Q: A leucine on one of the target's strands meets both the framework and the CDR3 backbone of this nanobody. The target is a DUF2188 domain-containing protein from Streptomyces.

Target sequence: MFGKKKRAVDAYDLEVTLRGKDGKTFTERASALDVDGCGQDGVAGAVAKEALERNPGAKHVRTVSKRTGNRGDR

Starting nanobody: DVQLVESGGGSVQAGGSLRLSCAASGKPKSAQFYGWFRQAPGKEREGVAAGSTNGGSTYYADSVKGRFTVSLDNAENTVYLQMNSLKPEDTALYYCAALYSLRVGSGSALLAAYWGQGTQVTVSS

Predicted complex (target, then binder):
């Protein structure tokens, strides 16, 4: 819930690379708000799991995640 | 074919009001939440307000409670953000997003599957 902790929640951009049954790789992109403070690795894992569920028969190749925003460290 | 289109940004003096609109077409109209986010220069993107598509819940950042109101017109697939009593610290690029709830262990994240390009709000002192 927004405002529950008074802090801005972390936002991530994620790229999930899968290999389909045909052997070809493809990438699905997502952005997430970590409203419960689950952590970057937890969110990335859940996004990858959902991508696999949407793509039956695919195999996970990798997930890349990056904290987003203009916080001055980018 | 999938679009979120923001409008209503602009420049106002402190104390003024603006109303942002976000029209959804294509897949975003099946989202479980629509939300408004903002990002000021040098700051992390933050959630501002969100409303569930079933009308059951609205959420606000503490910094905007009482000043901003999110509303949703499901028939038009349009979400609004009424911003009153604007302050210079509200200056930011404001984004509309279509959001889905994703379970992460015992907690949740909101997955922003679709974003608008943003509309600038500038509040002068």
């Amino acid at each position: 819930m927004f405002g529950k902790k008074k802090r801005a929640v972390d936002a991530y951009d994620l790229e999930v690379t899968l290999r389909g049954k045909d052997g070809k790789t493809f990438t699905e992109r997502a952005s997430a708000l970590d409203v419960d403070g689950c952590g970057q690795d937890g969110v990335a894992g859940a996004v990858a799991k959902e991508a696999l569920e949407r793509n039956p028969g695919a195999k996970h190749v990798r997930t890349v995640s990056k904290r987003t925003g203009n916080r001055g460290d980018r | 074919d999938v679009q979120l289109v923001e409008s209503g940004g602009g420049s106002v003096q402190a104390g003024g009001s603006l109303r942002l609109s976000c029209a959804a077409s294509g897949k975003p109209k099946s989202a479980q939440f629509y939300g408004w986010f903002r990002q000021a220069p040098g700051k992390e993107r933050e959630g501002v307000a969100a409303g569930s598509t079933n009308g059951g819940s609205t959420y606000y950042a503490d910094s905007v409670k009482g000043r901003f109101t999110v509303s949703l017109d499901n028939a038009e697939n349009t979400v609004y953000l009424q911003m009153n009593s604007l302050k210079p610290e509200d200056t930011a690029l404001y984004y509309c997003a279509a959001l889905y709830s994703l379970r992460v262990g015992s907690g949740s994240a909101l997955l922003a599957a679709y974003w608008g390009q943003g509309t600038q709000v500038t509040v002068s002192s």

How do they fit together?

A: All structures and binding changes here are computed from modelled interfaces, not measured. Numbering runs sequentially along each chain. The binder's CDR3 pairs backbone to backbone with target strand residues Ser31 and Leu33, and lays Leu102 and Val104 against a target helix. This design is the first baseline.

Q: The first mutant combines Tyr59Phe in CDR2, where tyrosine touches target Phe2, with Ala109Pro in CDR3, where alanine grazes target Leu33, Asp34, Val35 and Val43. Is predicted binding better, or not?

A: Not. It's worse, and no reliable pose emerges. Proline may distort the loop beside the paired backbone, but the lost hydroxyl could also matter.

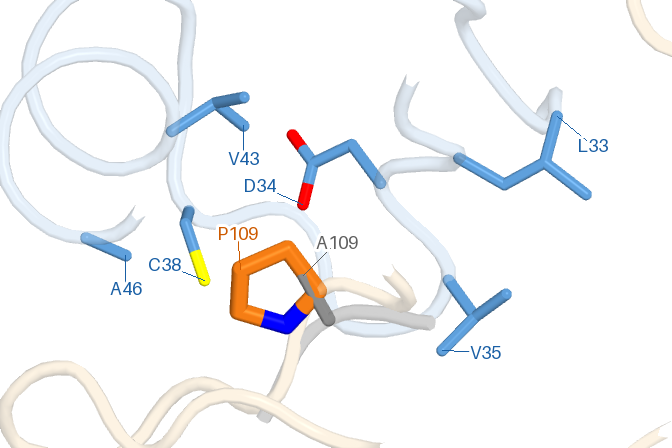
Ala109Pro near target Leu33, Asp34, Val35 and Val43, with the old side chain gray, the new one orange and target residues blue. The close-ups each come from a single predicted structure, whose polar contacts are dashed; the text follows the consensus of the predictions, so the two can differ.

Q: In CDR3, Ser106 has no steady contact, while Ala112 touches target Ser31 and bonds to its backbone. What do Ser106Asp and Ala112Val do to predicted affinity?

A: They raise it greatly, making this the baseline. Val112 keeps alanine's contacts and Asp106 finds no partner, but the pose shifts and binder Tyr100 now touches and hydrogen-bonds to target Glu50. Valine's preference for strands may help, though neither change can take sole credit.

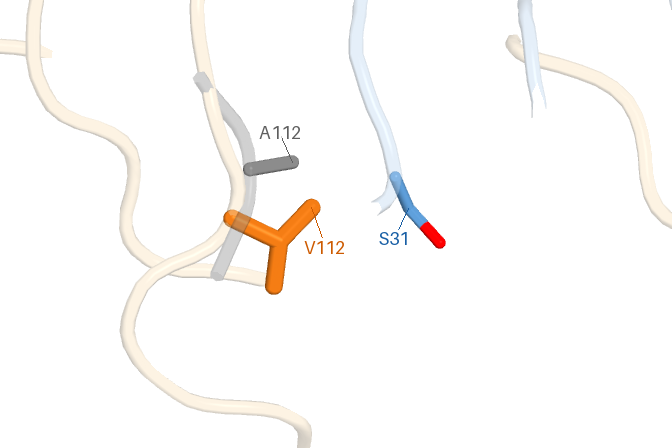
Ala112Val beside target Ser31.

Q: CDR3's Leu102 rests on target Ala46, Val47 and Glu50. Leu110 pairs with target Leu33 and touches Val35. Identify the impact of Leu102Asn with Leu110Ile on modelled binding strength.

A: It decreases sharply, and the binder cannot be placed with confidence. Asparagine probably suits the largely nonpolar helix patch poorly, and isoleucine's different branching may also disturb the fit.

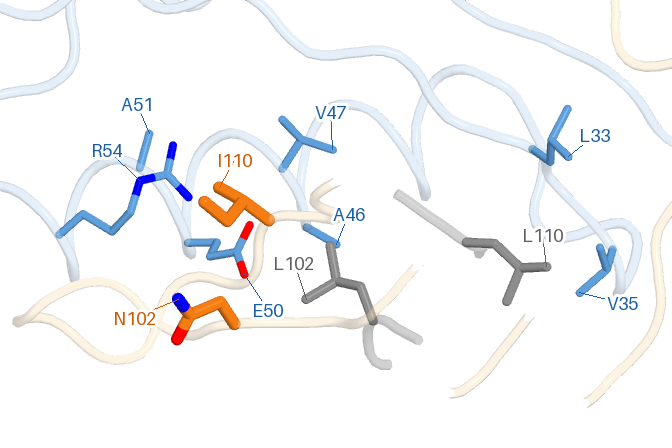
Leu102Asn and Leu110Ile overlaid on the baseline pose, near target Leu33, Val35, Ala46, Val47 and Glu50.

Q: CDR3's Leu111 touches target Ala32 and Val47, and Val112 pairs with Ser31. Is the target predicted to be bound less tightly after Leu111Lys and Val112Tyr?

A: Yes, much less tightly. Lys111 forms a salt bridge with target Glu50 but approaches the like-charged Arg54, while Tyr112 spreads over Ser31, Ala32 and Leu33. The pose shifts, and binder Phe37, Arg45 and Tyr59 lose their hold on target Leu33, Thr68 and Val35, respectively. Those losses and the missing leucine probably outweigh the gains.

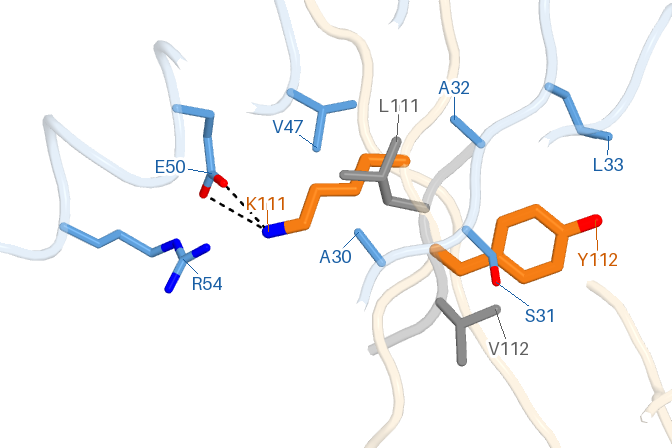
Leu111Lys and Val112Tyr near target Ser31, Ala32, Leu33, Val47, Glu50 and Arg54.

Q: CDR3's Ser108 has a backbone hydrogen bond with target Asp36. If the baseline acquires Ser108Asn, which direction would binding move?

A: Probably nowhere; the prediction stays flat. Asn108 keeps that bond, which apparently does not need serine's side chain.

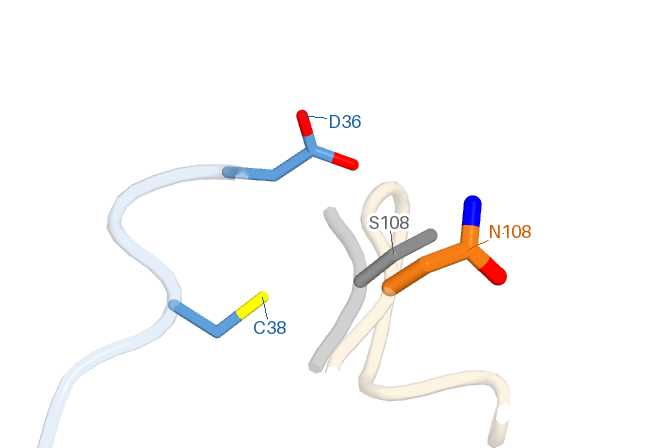
Ser108Asn near target Asp36 and Cys38.

Q: Another mutant pairs Ser108Gly, at that same Asp36 contact, with Thr58Asp at a CDR2 position lacking steady contacts. True or false: it is predicted to bind less tightly than the baseline.

A: True. The bond survives and Asp58 has no steady partner, but binder Ala109 leaves target Val43, and Leu111 leaves Ala32. Glycine may loosen the loop, although the aspartate could share the blame.

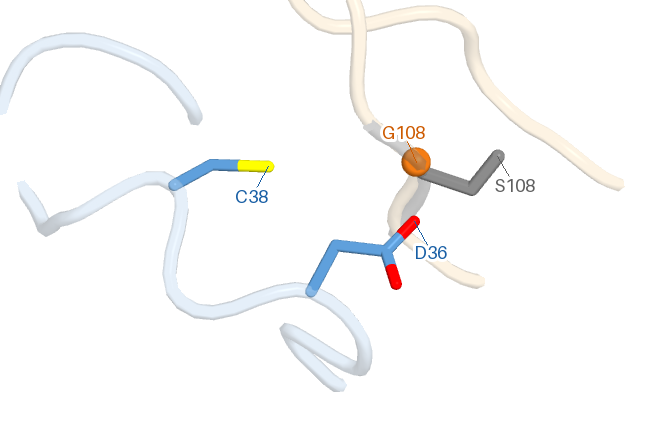
Ser108Gly near target Asp36 and Cys38.

Q: Ser108Arg puts a positive charge where serine bonds to target Asp36. Is modelled binding better, or not?

A: Not better; about unchanged. Arg108 keeps the backbone bond, adds a salt bridge with Asp36 and touches target Val35. An exposed charge pair may barely repay the cost of displacing water and ordering a long side chain.

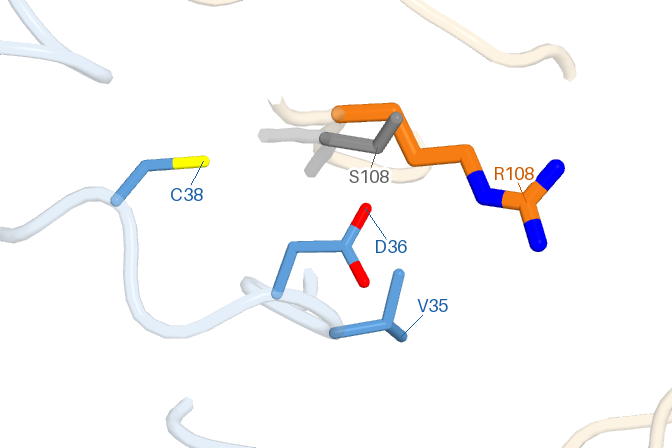
Ser108Arg near target Val35, Asp36 and Cys38.

Q: Binder Ala109 now rests against target Val43. What does Ala109Val do to predicted affinity?

A: It raises it, and this mutant becomes the baseline. Val109 reaches both Cys38 and Val43 of the target, plausibly filling a nonpolar gap between loop and helix. Binder Leu111 gains contact with target Glu50, while Tyr100 loses Glu50 and Val104 loses Val43.

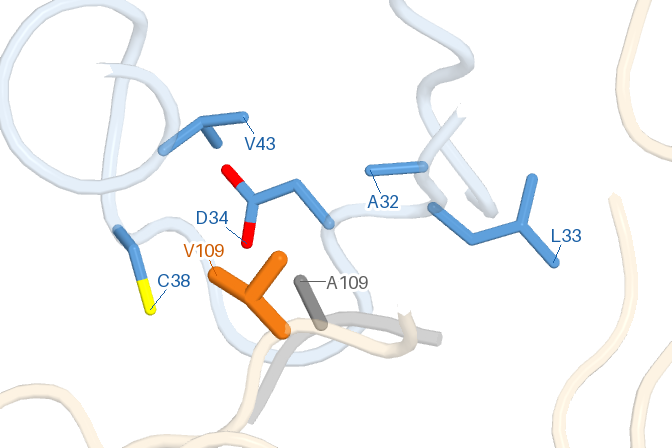
Ala109Val near target Cys38 and Val43.

Q: CDR1's Gln32 has no steady contact, and Leu110 pairs with target Leu33 and touches Val35. Identify the impact of Gln32Asn with Leu110Pro on computed binding strength.

A: It decreases steeply, with no trustworthy pose. Proline lacks the backbone amide hydrogen used in strand pairing, so it is the likelier cause, though the changes are not separated.

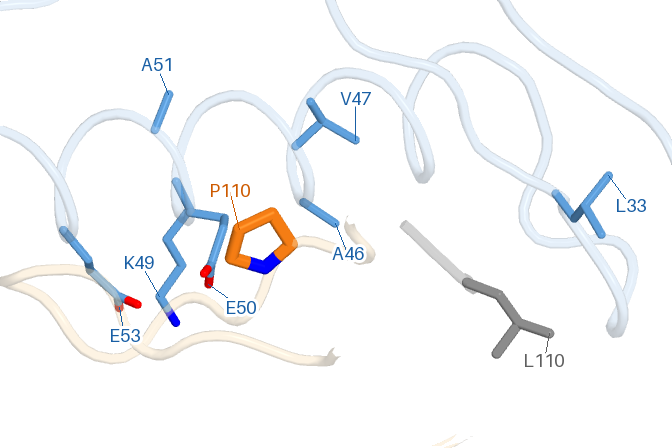
Leu110Pro overlaid on the baseline pose, with target Leu33, Ala46, Val47 and Glu50.

Q: CDR1's Phe33 also makes no lasting contact. Is the target expected to be bound less tightly after Phe33Tyr?

A: No, about equally tightly. Tyr33 stays off the target too, so the added hydroxyl seems to have little to do.

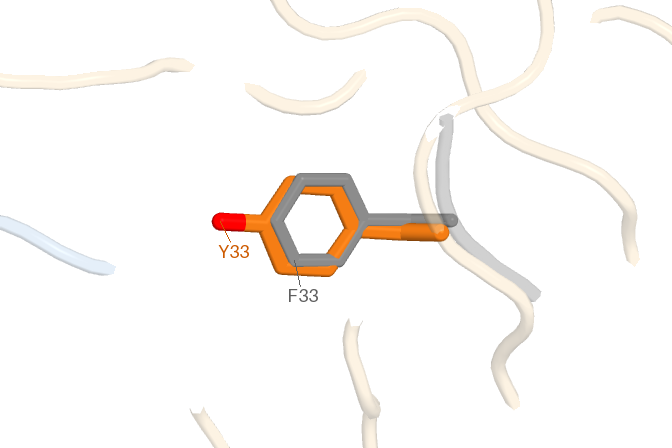
Phe33Tyr, with no target residue close enough to draw.

Q: Suppose the baseline acquires Leu110His alone, at the position touching target Leu33 and Val35. Which direction would binding move?

A: Far downward, by the prediction. His110 keeps both contacts. Binder Glu44, Leu99 and Leu111 even gain contacts with target Lys66, Leu33 and Ala32, respectively, though Leu102 loses Val47. That hardly explains so large a drop, but a polar ring may suit this nonpolar spot poorly.

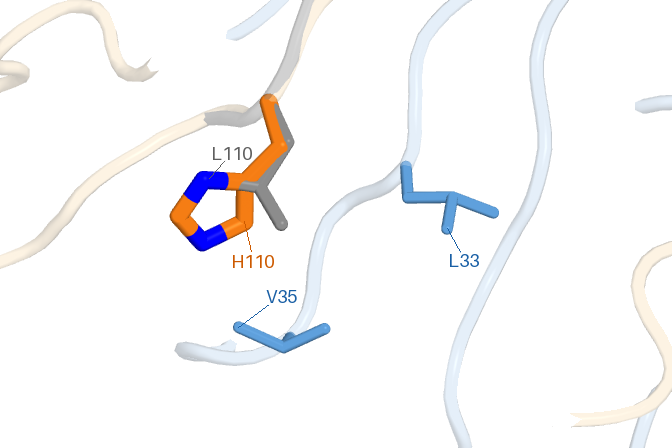
Leu110His beside target Leu33 and Val35.

Q: Binder Leu102 covers target Ala46, Val47 and Glu50, and Val112 pairs with Ser31. True or false: Leu102Ile with Val112Leu is predicted to bind less tightly than the baseline.

A: True, far less tightly. Ile102 no longer reaches Val47. Leu112 keeps Ser31, but framework residues Glu44 and Arg45 come away from target Thr68. Both changes preserve hydrophobicity, so shape probably matters at one or both positions.

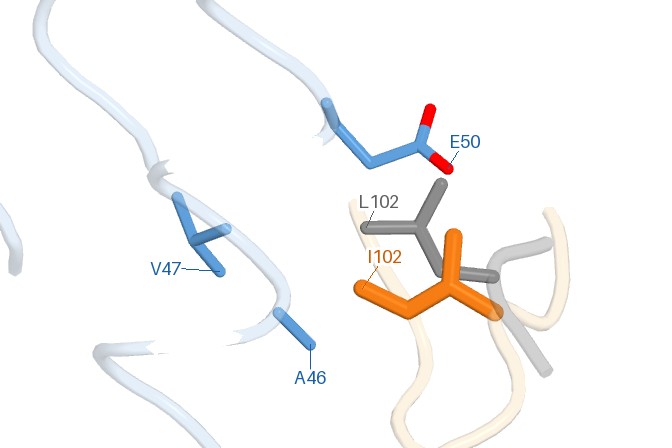
Leu102Ile beside target Ala46, Val47 and Glu50.

Q: Is predicted binding better after Leu110Arg, where leucine meets target Leu33 and Val35, or not?

A: Not. It's much worse, and the model settles on no dependable pose. A long, charged side chain is probably a poor partner for those two nonpolar residues.

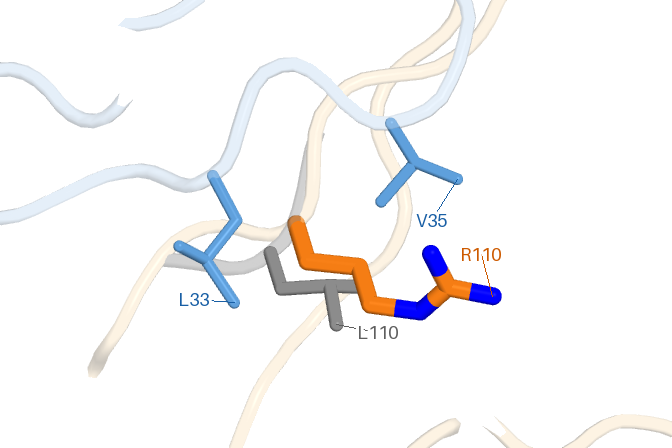
Leu110Arg beside target Leu33 and Val35.

Q: CDR3's Ser101 has no steady contact. What does Ser101Lys do to predicted affinity when combined with Leu110Pro, at the pairing with target Leu33?

A: The pair reduces it heavily and leaves the pose uncertain. Both mutants carrying Pro110 behave alike, which points to disrupted strand pairing and says little about Lys101.

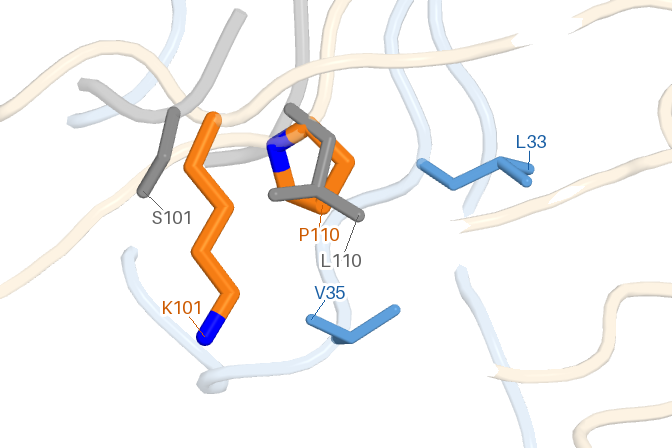
Leu110Pro and Ser101Lys, with target Leu33 and Val35.

Q: Neither Gln32 in CDR1 nor Tyr100 in CDR3 holds the target steadily in the current baseline. Identify the impact of Gln32Asp with Tyr100Gln on modelled binding strength.

A: It increases, and both changes enter the baseline. Gln100 hydrogen-bonds to target Glu50 and Arg54, while Asp32 makes no steady contact. An amide can both donate and accept hydrogen bonds, which suits this oppositely charged pair on the helix. That is the likelier explanation, but Gln100 is not tested alone.

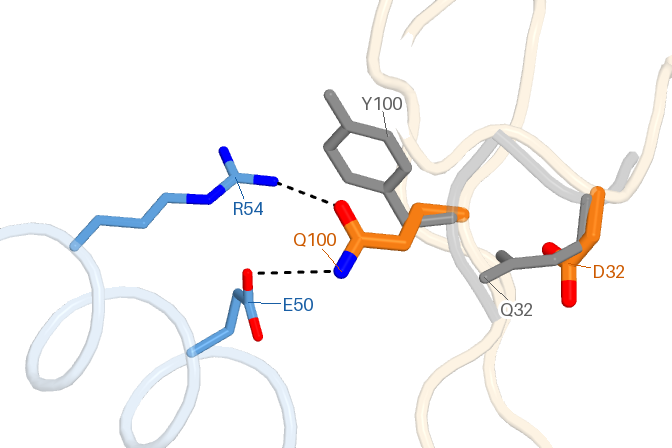
Tyr100Gln and Gln32Asp, with target Glu50 and Arg54.

Q: CDR2's Ala50 just brushes target Leu33, while Leu110 pairs with it and touches Val35. Is the target predicted to be bound less tightly after Ala50Pro and Leu110Phe?

A: Yes, far less tightly. Both new side chains press on Leu33, Phe110 keeps leucine's contacts, and binder Tyr59 reaches target Val9. However, binder Arg45 loses its bond with target Thr68. The ring may crowd the site, or proline may strain the nanobody's own strand.

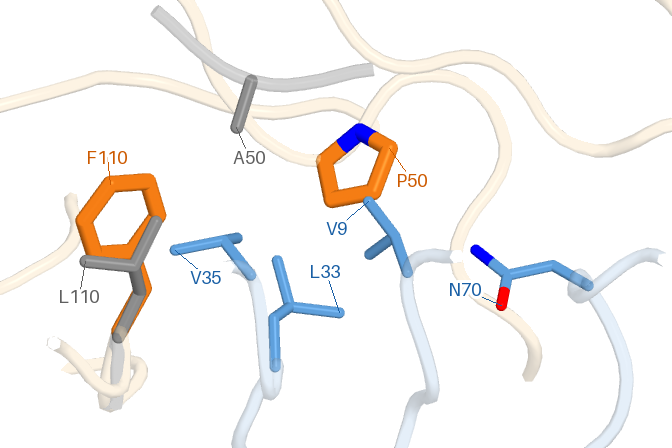
Leu110Phe and Ala50Pro near target Val9, Leu33, Val35 and Asn70.

Q: CDR3's Leu99 only skims target Leu33. If the baseline acquires Leu99Lys, which direction would binding move?

A: Steeply downward, according to the model, which finds no convincing pose. So light a contact doesn't explain this. Leucine may support the CDR3 conformation, or a charge may be unwelcome beside Leu33.

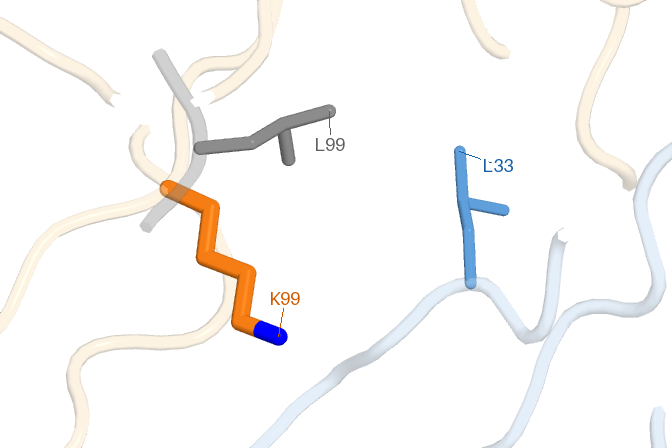
Leu99Lys overlaid on the baseline pose, near target Leu33.

Q: Binder Tyr59 now touches target Val35, and Leu102 covers Ala46, Val47 and Glu50. True or false: Tyr59Trp with Leu102Ala is predicted to bind less tightly than the baseline.

A: True. Trp59 keeps Val35, but Ala102 only grazes Ala46 and Glu50. Binder Gln100 also loses its bond to target Arg54, and Leu111 leaves Val47. Poorer coverage of the helix is the probable cause, though tryptophan may contribute.

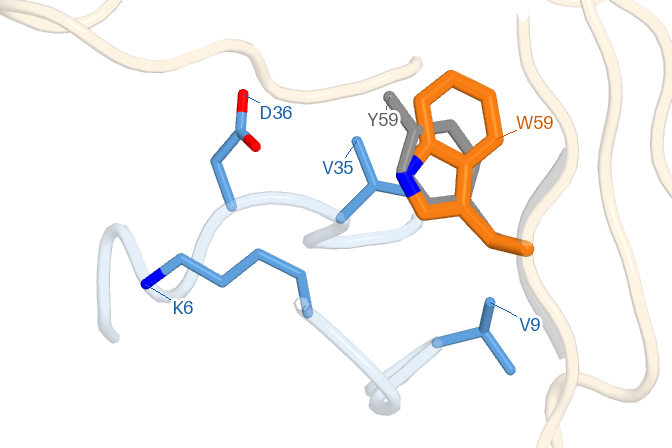
Tyr59Trp near target Lys6, Val9, Val35 and Asp36.

Q: Which design is best overall?

A: The one carrying Gln32Asp, Tyr100Gln, Ser106Asp, Ala109Val and Ala112Val. It has a confidently modelled interface and is predicted to bind far better than the start.

Final nanobody: DVQLVESGGGSVQAGGSLRLSCAASGKPKSADFYGWFRQAPGKEREGVAAGSTNGGSTYYADSVKGRFTVSLDNAENTVYLQMNSLKPEDTALYYCAALQSLRVGDGSVLLVAYWGQGTQVTVSS

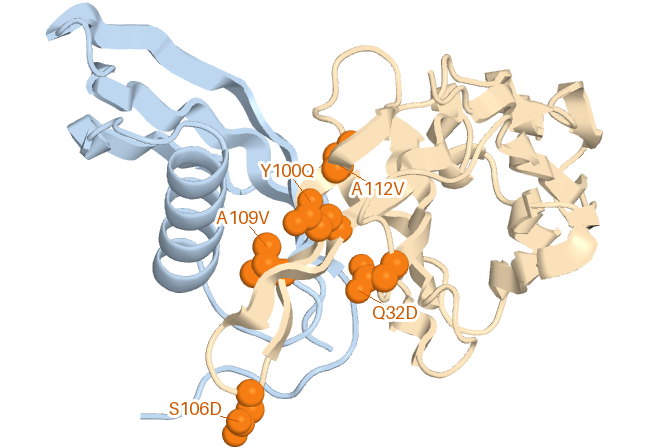
The final complex, with the target pale blue, the binder pale orange and side chains that differ from the start as orange spheres.

Q: What does this target want from a binder?

A: The predictions favor a CDR3 that pairs with the target's strand while covering its helix. On the strand side, they favor Leu110 at target Leu33 and Val35, and a compact Val112 at Ser31. On the helix side, they favor nonpolar Leu102 and Leu111 at Val47, Val104 and Val109 around Cys38, Gly42 and Val43, and a polar Gln100 at Glu50 and Arg54. The preferences at 100, 102, 111 and 112 rest on paired changes and are less certain.

Binder Phe37, Trp115 and Tyr59 add aromatic contacts with target Leu33, Ser31 and Val35, respectively. Framework Glu44 and Arg45 form salt bridges with target Lys66 and Asp13, and both meet Thr68. Binder position 108 accepts serine, asparagine or arginine, and 33 accepts phenylalanine or tyrosine.

The predictions argue against replacing Leu110, putting lysine at 99, placing proline in or beside the paired strand, and adding new contacts at the expense of the nonpolar fit.